# Designing a minibinder for a Eubacteriales lipocalin-like domain-containing protein

Target sequence: MNHTYFLEPLTWVAEGTYYDDSGNTYPLCGEVKIERNAAIWTLQGYLEVQFDKPVRFTNNYTITQESPCTLRWESYNPALGTLRGTFELFGDAIMSHYTSTDGVYSGAETLLQKSAETYENTGVSFQNGRRLSAWTATLRAKRS

Starting binder sequence: MSIEEDLKERLRKAGMTQVSPEAIKEMLEVIESDVDIDEFIDLVQKAAERIGIPVFLFFPLLKILRDLHRKYRRQ

Structure prediction before any mutation:
């Protein structure tokens, strides 16, 4: 299966649900785009969660390919510094995990390819092993 | 100790050990605001967006900033 998420220069529109550490739910939306530029790929996007008001969280990753099935990524964060993780590709799935430098924060997500233009995304984050948040979303390729 | 030193200590205890000077400045502005709790939450949401924190840090940050706002509100 060719993962269009990485291989095609598409904008992916997300729509789904964000869960806090108490199980409360909030609608979410967002966009993400990956651009492949020689040896360094970039992921750029945002996630917008409808708490009481919309709050937007931006994401910027740099990605390098370690092997055909493994990508490494880094993302600078003003609160945590640089987060580091991987994307592991196998079958229809992209799986990612990360940890913060001191190990206090970690997370994982899966993108399951449903078609060339659709992924199902699920993720979770932890603080000291306790779940902080989770989300589920459908990502659809934006037609331009 | 100063509000800034107290903030940095609480951030370190929460594992936020790489916080930039710019993020600290934004957080201090929220802590020192003179607003009610509903408006305070709105300020934290706006600061989170401006700083660009990841979504999973929102509630941990809210707790830290709310505790400090309450502590230093009437000095």
């Amino acid at each position: 299966m060719n993962h269009t998420y990485f291989l095609e220069p598409l904008t992916w529109v997300a729509e789904g649900t964000y869960y806090d550490d108490s199980g409360n739910t909030y609608p979410l939306c967002g966009e993400v785009k990956i651009e492949r530029n020689a040896a360094i790929w970039t992921l750029q996007g945002y996630l917008e969660v409808q708490f009481d008001k919309p709050v937007r969280f931006t994401n910027n990753y740099t990605i390098t390919q370690e092997s055909p099935c493994t990508l490494r990524w880094e993302s600078y964060n003003p609160a945590l510094g640089t987060l580091r993780g991987t994307f592991e590709l196998f079958g229809d799935a992209i799986m990612s995990h990360y940890t913060s430098t001191d190990g206090v924060y970690s997370g994982a997500e899966t993108l399951l390819q449903k078609s060339a233009e659709t992924y199902e995304n699920t993720g979770v984050s932890f603080q000291n092993g306790r779940r902080l948040s989770a989300w589920t979303a459908t990502l659809r390729a934006k037609r331009s | 100790m100063s509000i800034e030193e107290d903030l940095k200590e609480r951030l370190r205890k929460a594992g936020m050990t790489q916080v930039s000077p710019e993020a600290i400045k934004e957080m201090l502005e929220v802590i020192e605001s003179d607003v009610d709790i509903d408006e305070f939450i709105d300020l934290v949401q706006k600061a989170a967006e401006r700083i660009g924190i990841p979504v999973f840090l929102f509630f941990p940050l809210l707790k830290i900033l709310r505790d400090l706002h309450r502590k230093y509100r009437r000095q």

Every structure and binding outcome here is a computed prediction, not a measurement.

## Phe58→Ser

Problem: How does serine in the binder's helix 4 compare with the starting phenylalanine?

Solution: It underperforms in silico, so the start remains the running best. Phe58 rests against target Phe51 and Phe57, whereas the mutant cannot be placed reliably. Serine is probably too small and polar for these rings.

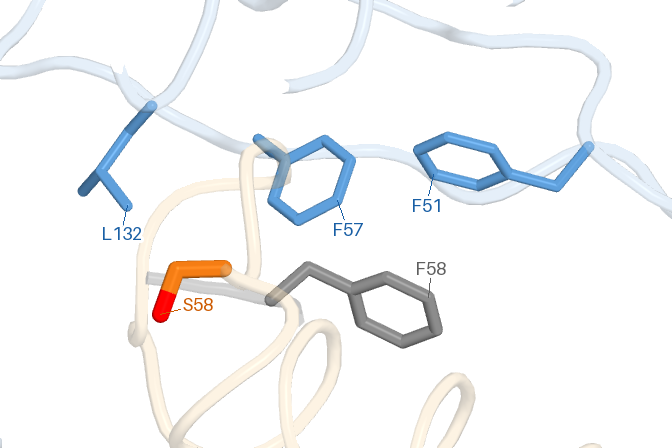
Phe58→Ser overlaid on the earlier pose near target Phe51 and Phe57, with the old side chain gray, the new orange and target residues blue. Throughout, dashed lines are the polar contacts of just the one model drawn; the discussion ignores those that don't recur across predictions.

## Gly15→Ile, Ser20→Phe

Problem: What follows from enlarging these binder loop residues?

Solution: Predicted binding is weaker, and both changes are dropped. Gly15 grazes target Leu80 and Tyr105, and Ser20 grazes target Pro78. Bulk may crowd the loop, but the mutant's pose is uncertain.

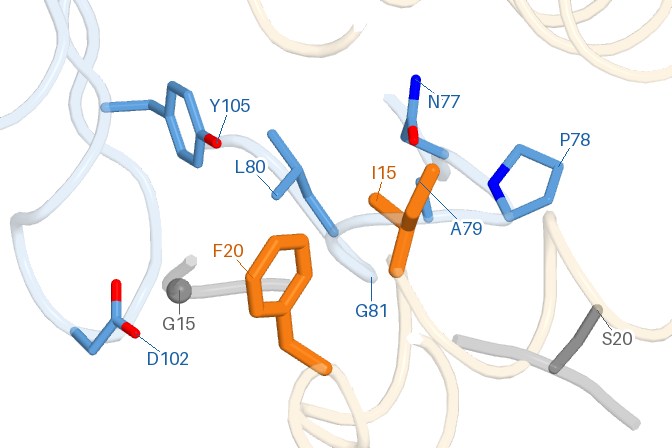
Gly15→Ile and Ser20→Phe overlaid on the earlier pose near target Pro78, Leu80 and Tyr105.

## Phe58→Tyr

Problem: Does a hydroxyl on this helix 4 ring matter?

Solution: The mutant scores far above the start and becomes the running best. Tyrosine keeps the aromatic packing with target Phe51 and Phe57. No new contact explains the size of the gain.

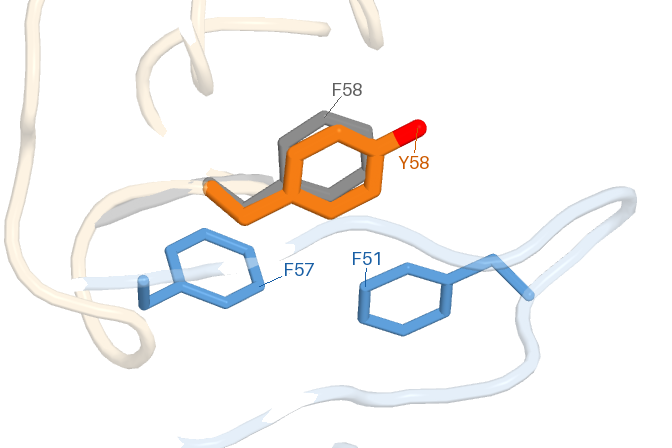
Phe58→Tyr with target Phe51 and Phe57.

## Gly15→Phe, Val55→Ala

Problem: How does a larger loop residue fare alongside a smaller one in helix 4?

Solution: The pair is predicted to be damaging and is discarded. Phe15 reaches target Val104, Tyr105 and Gln127, but Ala55 loses valine's contact with target Leu47, and binder Phe56 leaves target Tyr98. Lost hydrophobic packing may outweigh the additions.

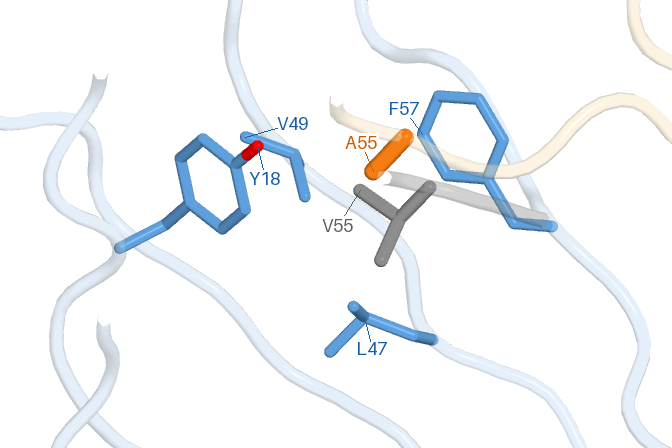
Val55→Ala with target Tyr18, Leu47 and Phe57.

## Ile51→Tyr

Problem: What does an aromatic ring do here in helix 3?

Solution: It scores below the running best, so isoleucine stays. Ile51 nestles against target Pro78, which tyrosine only brushes, suggesting that a branched aliphatic shape fits better.

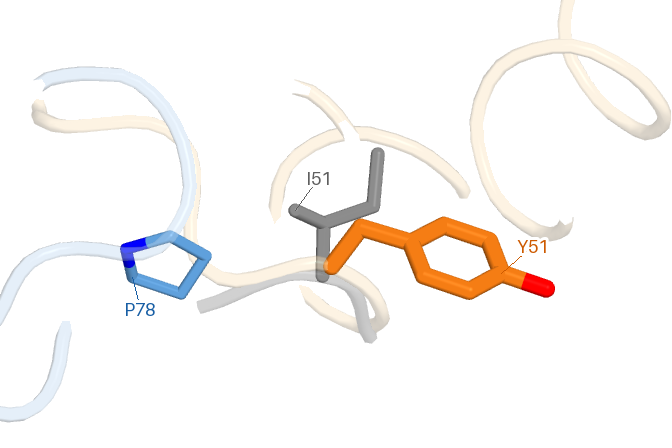
Ile51→Tyr with target Pro78.

## Val19→Phe, Pro54→Leu

Problem: What happens with larger hydrophobic residues in both loops?

Solution: Predicted binding is much stronger, giving a new running best. Phe19 keeps valine's contact with target Ala79 and adds packing and a backbone hydrogen bond with target Pro78. Binder Thr17 and Gln18 gain backbone bonds to target Ala79, while Leu54, like proline, meets target Asn77. Better loop pairing may explain the gain, though neither change is isolated.

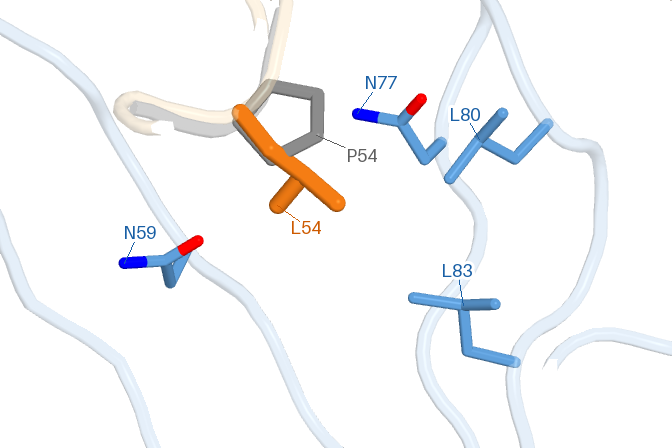
Pro54→Leu with target Asn77, Leu80 and Leu83.

## Met16→Leu, Glu49→Leu, Gly52→Gln, Ile53→Leu

Problem: How do these changes to helix 3 and the loops fare?

Solution: They underperform badly in silico and are dropped. No dependable pose emerges. Leucine cannot reproduce a side-chain hydrogen bond from Glu49 to the backbone of target Arg56, one possible cause among several.

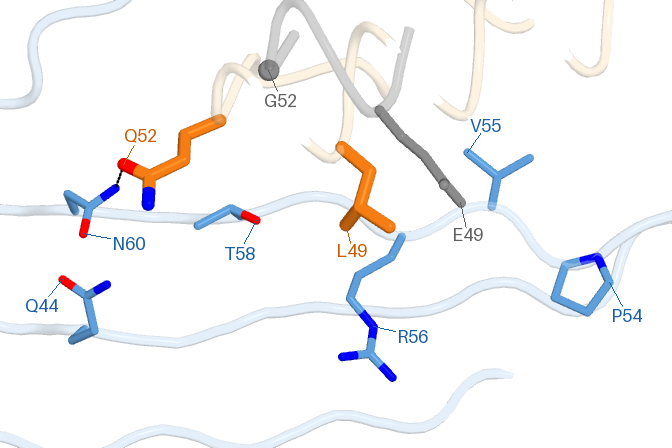
Glu49→Leu and Gly52→Gln with target Val55, Arg56 and Thr58.

## Ala14→Asp, Asp42→Glu, Phe56→Tyr, Pro60→Val

Problem: What is the net effect of these changes in helices 1, 3 and 4?

Solution: They are predicted to be tolerated, without displacing the running best. Asp14 still bonds to target Tyr105 and Gln127, Glu42 keeps the salt bridge to target Lys53, and Val60 still touches target Leu132. Tyr56 trades some packing for a hydrogen bond to target Tyr98.

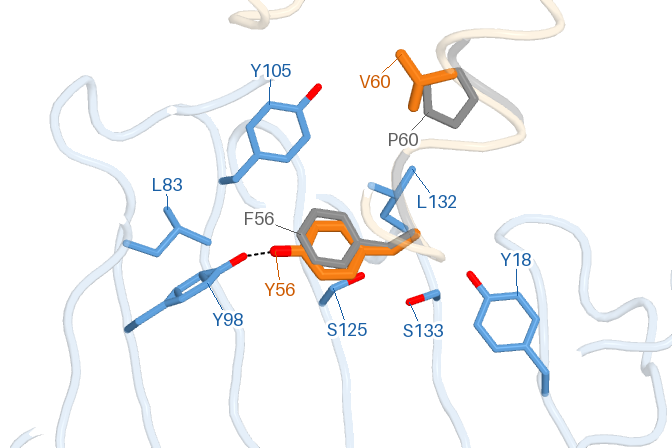
Phe56→Tyr and Pro60→Val with target Tyr98, Tyr105 and Leu132.

## Thr17→Gly, Leu54→Tyr, Phe59→Arg, Pro60→Trp

Problem: What comes of changing both loops and helix 4 this way?

Solution: Predicted binding is far weaker, and nothing is kept. The mutant's placement is unreliable. Arginine may suit target Tyr26 and Phe51 less than Phe59 does, and the added rings may crowd the interface.

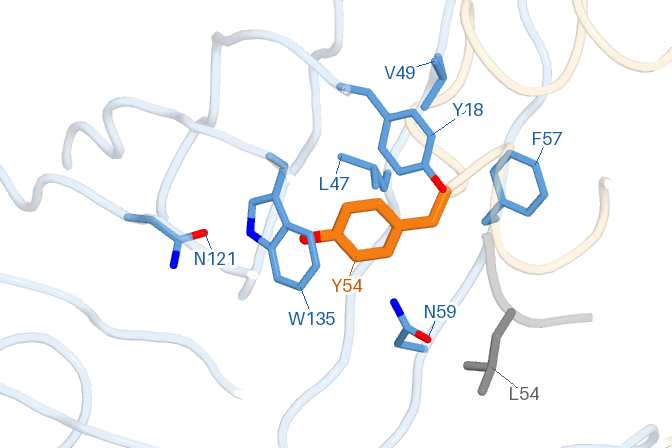
Leu54→Tyr overlaid on the earlier pose near target Tyr18, Leu47 and Phe57.

## Tyr58→Asp

Problem: Can an acid replace this helix 4 tyrosine?

Solution: The mutant scores far below the running best, so tyrosine stays. As with serine, no trustworthy pose appears, suggesting that target Phe51 and Phe57 need a ring to lean on.

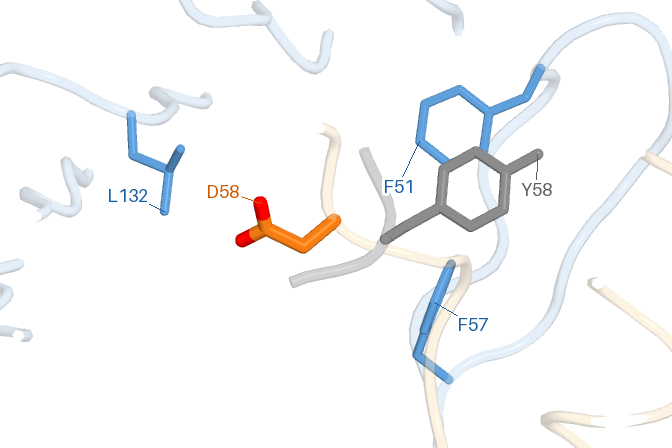
Tyr58→Asp overlaid on the earlier pose near target Phe51 and Phe57.

## Thr17→Arg, Lys46→Leu, Ile51→Pro, Val55→Ala

Problem: How does this set, spanning a loop and helices 3 and 4, perform?

Solution: It is predicted to be severely damaging and is rejected. Arg17 retains the backbone bond to target Ala79, and position 46 stays clear of the target. Pro51 loosens against target Pro78 and may distort its helix. Ala55 gains a backbone bond to target Tyr18 but stops packing against it and target Leu47.

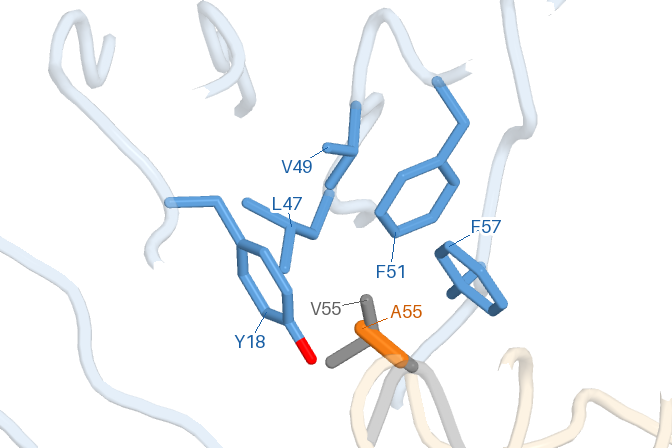
Val55→Ala with target Tyr18, Leu47 and Phe57.

## Phe59→Lys

Problem: What does a positive charge do here in helix 4?

Solution: It underperforms heavily in silico and is not kept. Phe59 lies against target Asp20, Tyr26 and Phe51. Lysine finds no lasting partner, the pose shifts, and binder Pro60 leaves target Leu132. Despite the aspartate, this patch apparently prefers a hydrophobic residue.

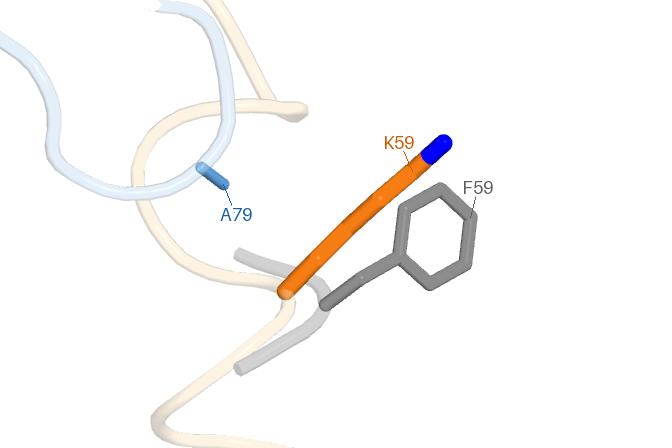
Phe59→Lys near target Ala79, with the old binder overlaid on the new pose.

## Ile3→Ala, Ile37→Glu, Gly52→Asn, Phe59→Leu

Problem: How do these changes in helices 1, 3 and 4 and a loop fare?

Solution: They are predicted to be advantageous, and the mutant becomes the running best. Positions 3 and 37 stay off the interface, and Leu59 keeps phenylalanine's partners. Where glycine only skimmed the target, Asn52 lies against target Thr58 and hydrogen-bonds to its backbone. That bond plausibly helps, but the credit cannot be divided.

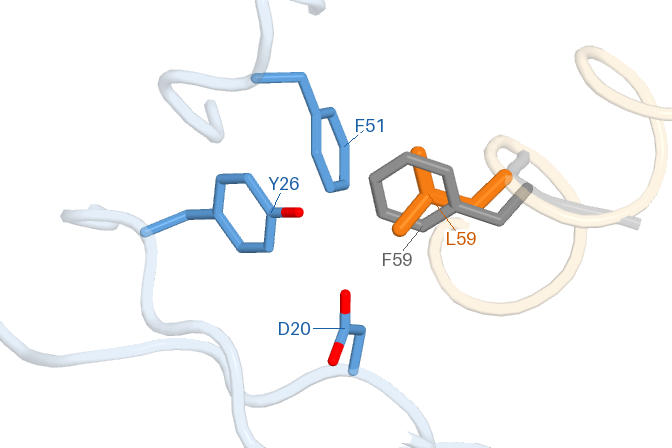
Phe59→Leu with target Asp20, Tyr26 and Phe51.

## Val55→Ser, Tyr58→Gln

Problem: What happens with these polar residues in helix 4?

Solution: Predicted binding is much weaker, and both are discarded. The pose becomes uncertain, probably because serine and glutamine poorly replace nonpolar packing against target Tyr18, Leu47, Phe51 and Phe57.

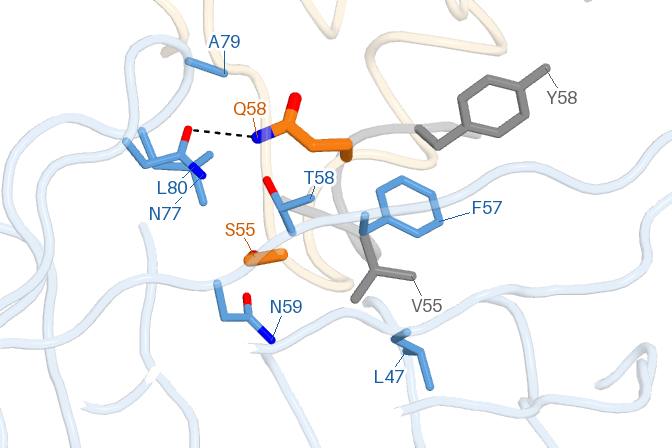
Val55→Ser and Tyr58→Gln with target Leu47, Phe57 and Leu80.

## Asp38→Glu, Glu49→Gln

Problem: Do these conservative helix 3 changes matter?

Solution: The mutant scores about level with the running best, which stands. Glu38 newly grazes target Lys53. Gln49 keeps glutamate's packing with target Val55 and Arg56 and its bond to the latter's backbone, so the charge seems dispensable.

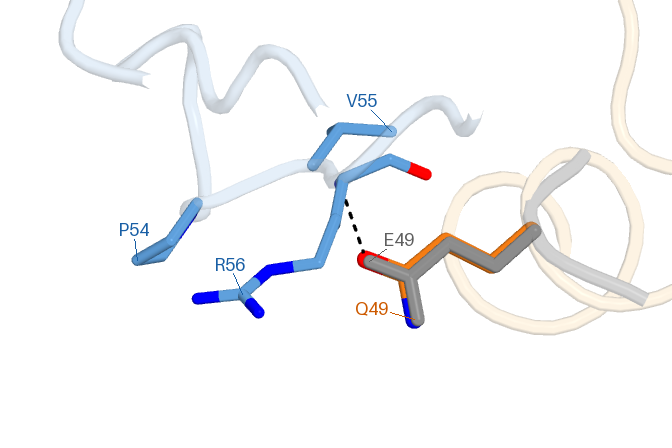
Glu49→Gln with target Val55 and Arg56.

## Met16→Arg, Asp38→Asn

Problem: How does a loop arginine fare with an amide in helix 3?

Solution: The pair underperforms in silico and is dropped. Asn38 merely brushes target Lys53. Arg16 exchanges methionine's packing against target Ala79 for a hydrogen bond to target Tyr105, and binder Thr17 loses its backbone bond, suggesting poorer loop pairing.

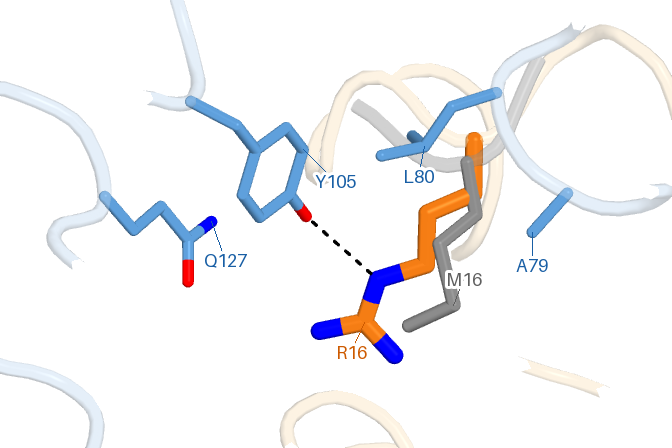
Met16→Arg with target Ala79 and Tyr105.

## Gln18→His, Asn52→Ser, Val55→Ala, Tyr58→Phe

Problem: What results from these changes in the loops and helix 4?

Solution: The mutant scores below the running best and is set aside. His18 and Phe58 preserve their contacts, though phenylalanine was the poorer choice earlier. Ser52 still bonds to target Thr58 but no longer packs there, and Ala55 loses target Tyr18 and Leu47. Several losses may add up.

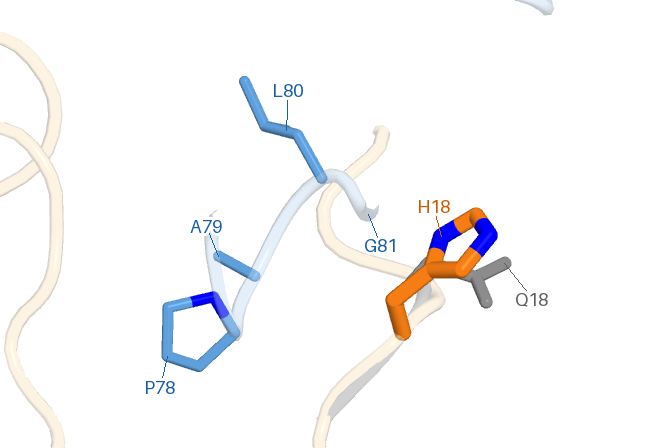
Gln18→His with target Ala79, Leu80 and Gly81.

## Phe19→Ala

Problem: What does trimming this loop residue do?

Solution: It is predicted to be highly damaging, so phenylalanine stays. Alanine hardly reaches target Pro78 and Ala79, and the backbone bonds from binder positions 18 and 19 disappear. The ring probably holds the loop in place.

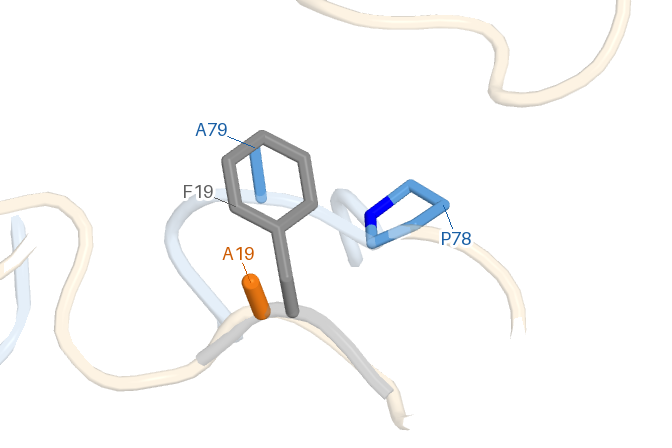
Phe19→Ala with target Pro78 and Ala79.

## What the target wants

The best design carries Ile3→Ala, Val19→Phe, Ile37→Glu, Gly52→Asn, Pro54→Leu, Phe58→Tyr and Phe59→Leu. It has a confidently modelled interface and far outperforms the start in silico.

Final binder sequence: MSAEEDLKERLRKAGMTQFSPEAIKEMLEVIESDVDEDEFIDLVQKAAERINILVFLYLPLLKILRDLHRKYRRQ

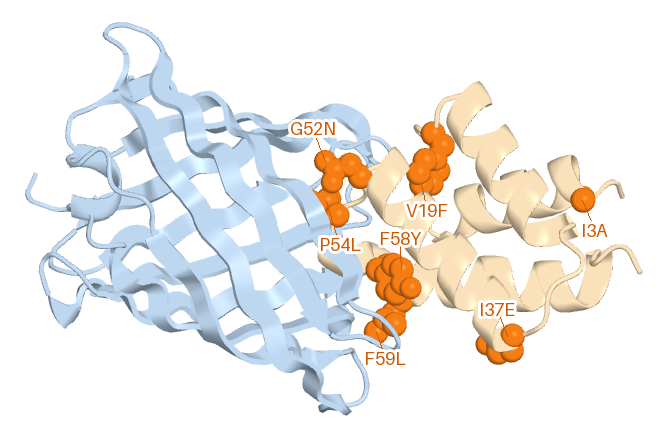
The final complex, with the target pale blue, the binder pale orange and side chains differing from the start as orange spheres.

The predictions favor a hydrophobic helix 4 against the target's aromatic strands: valine at binder position 55, an aromatic at 56, tyrosine at 58, and leucine or phenylalanine at 59. They also favor Phe19 and Met16 flanking backbone bonds to target Pro78 and Ala79, with Ile51 against that proline. At the polar edge, they support an acid at 42 for target Lys53, glutamate or glutamine at 49 and, tentatively, asparagine at 52.

They disfavor small or charged replacements at 58, a positive charge at 59, alanine at 19 and tyrosine at 51. Shrinking 55 and enlarging 15 also look unfavorable, although both appear only alongside other changes.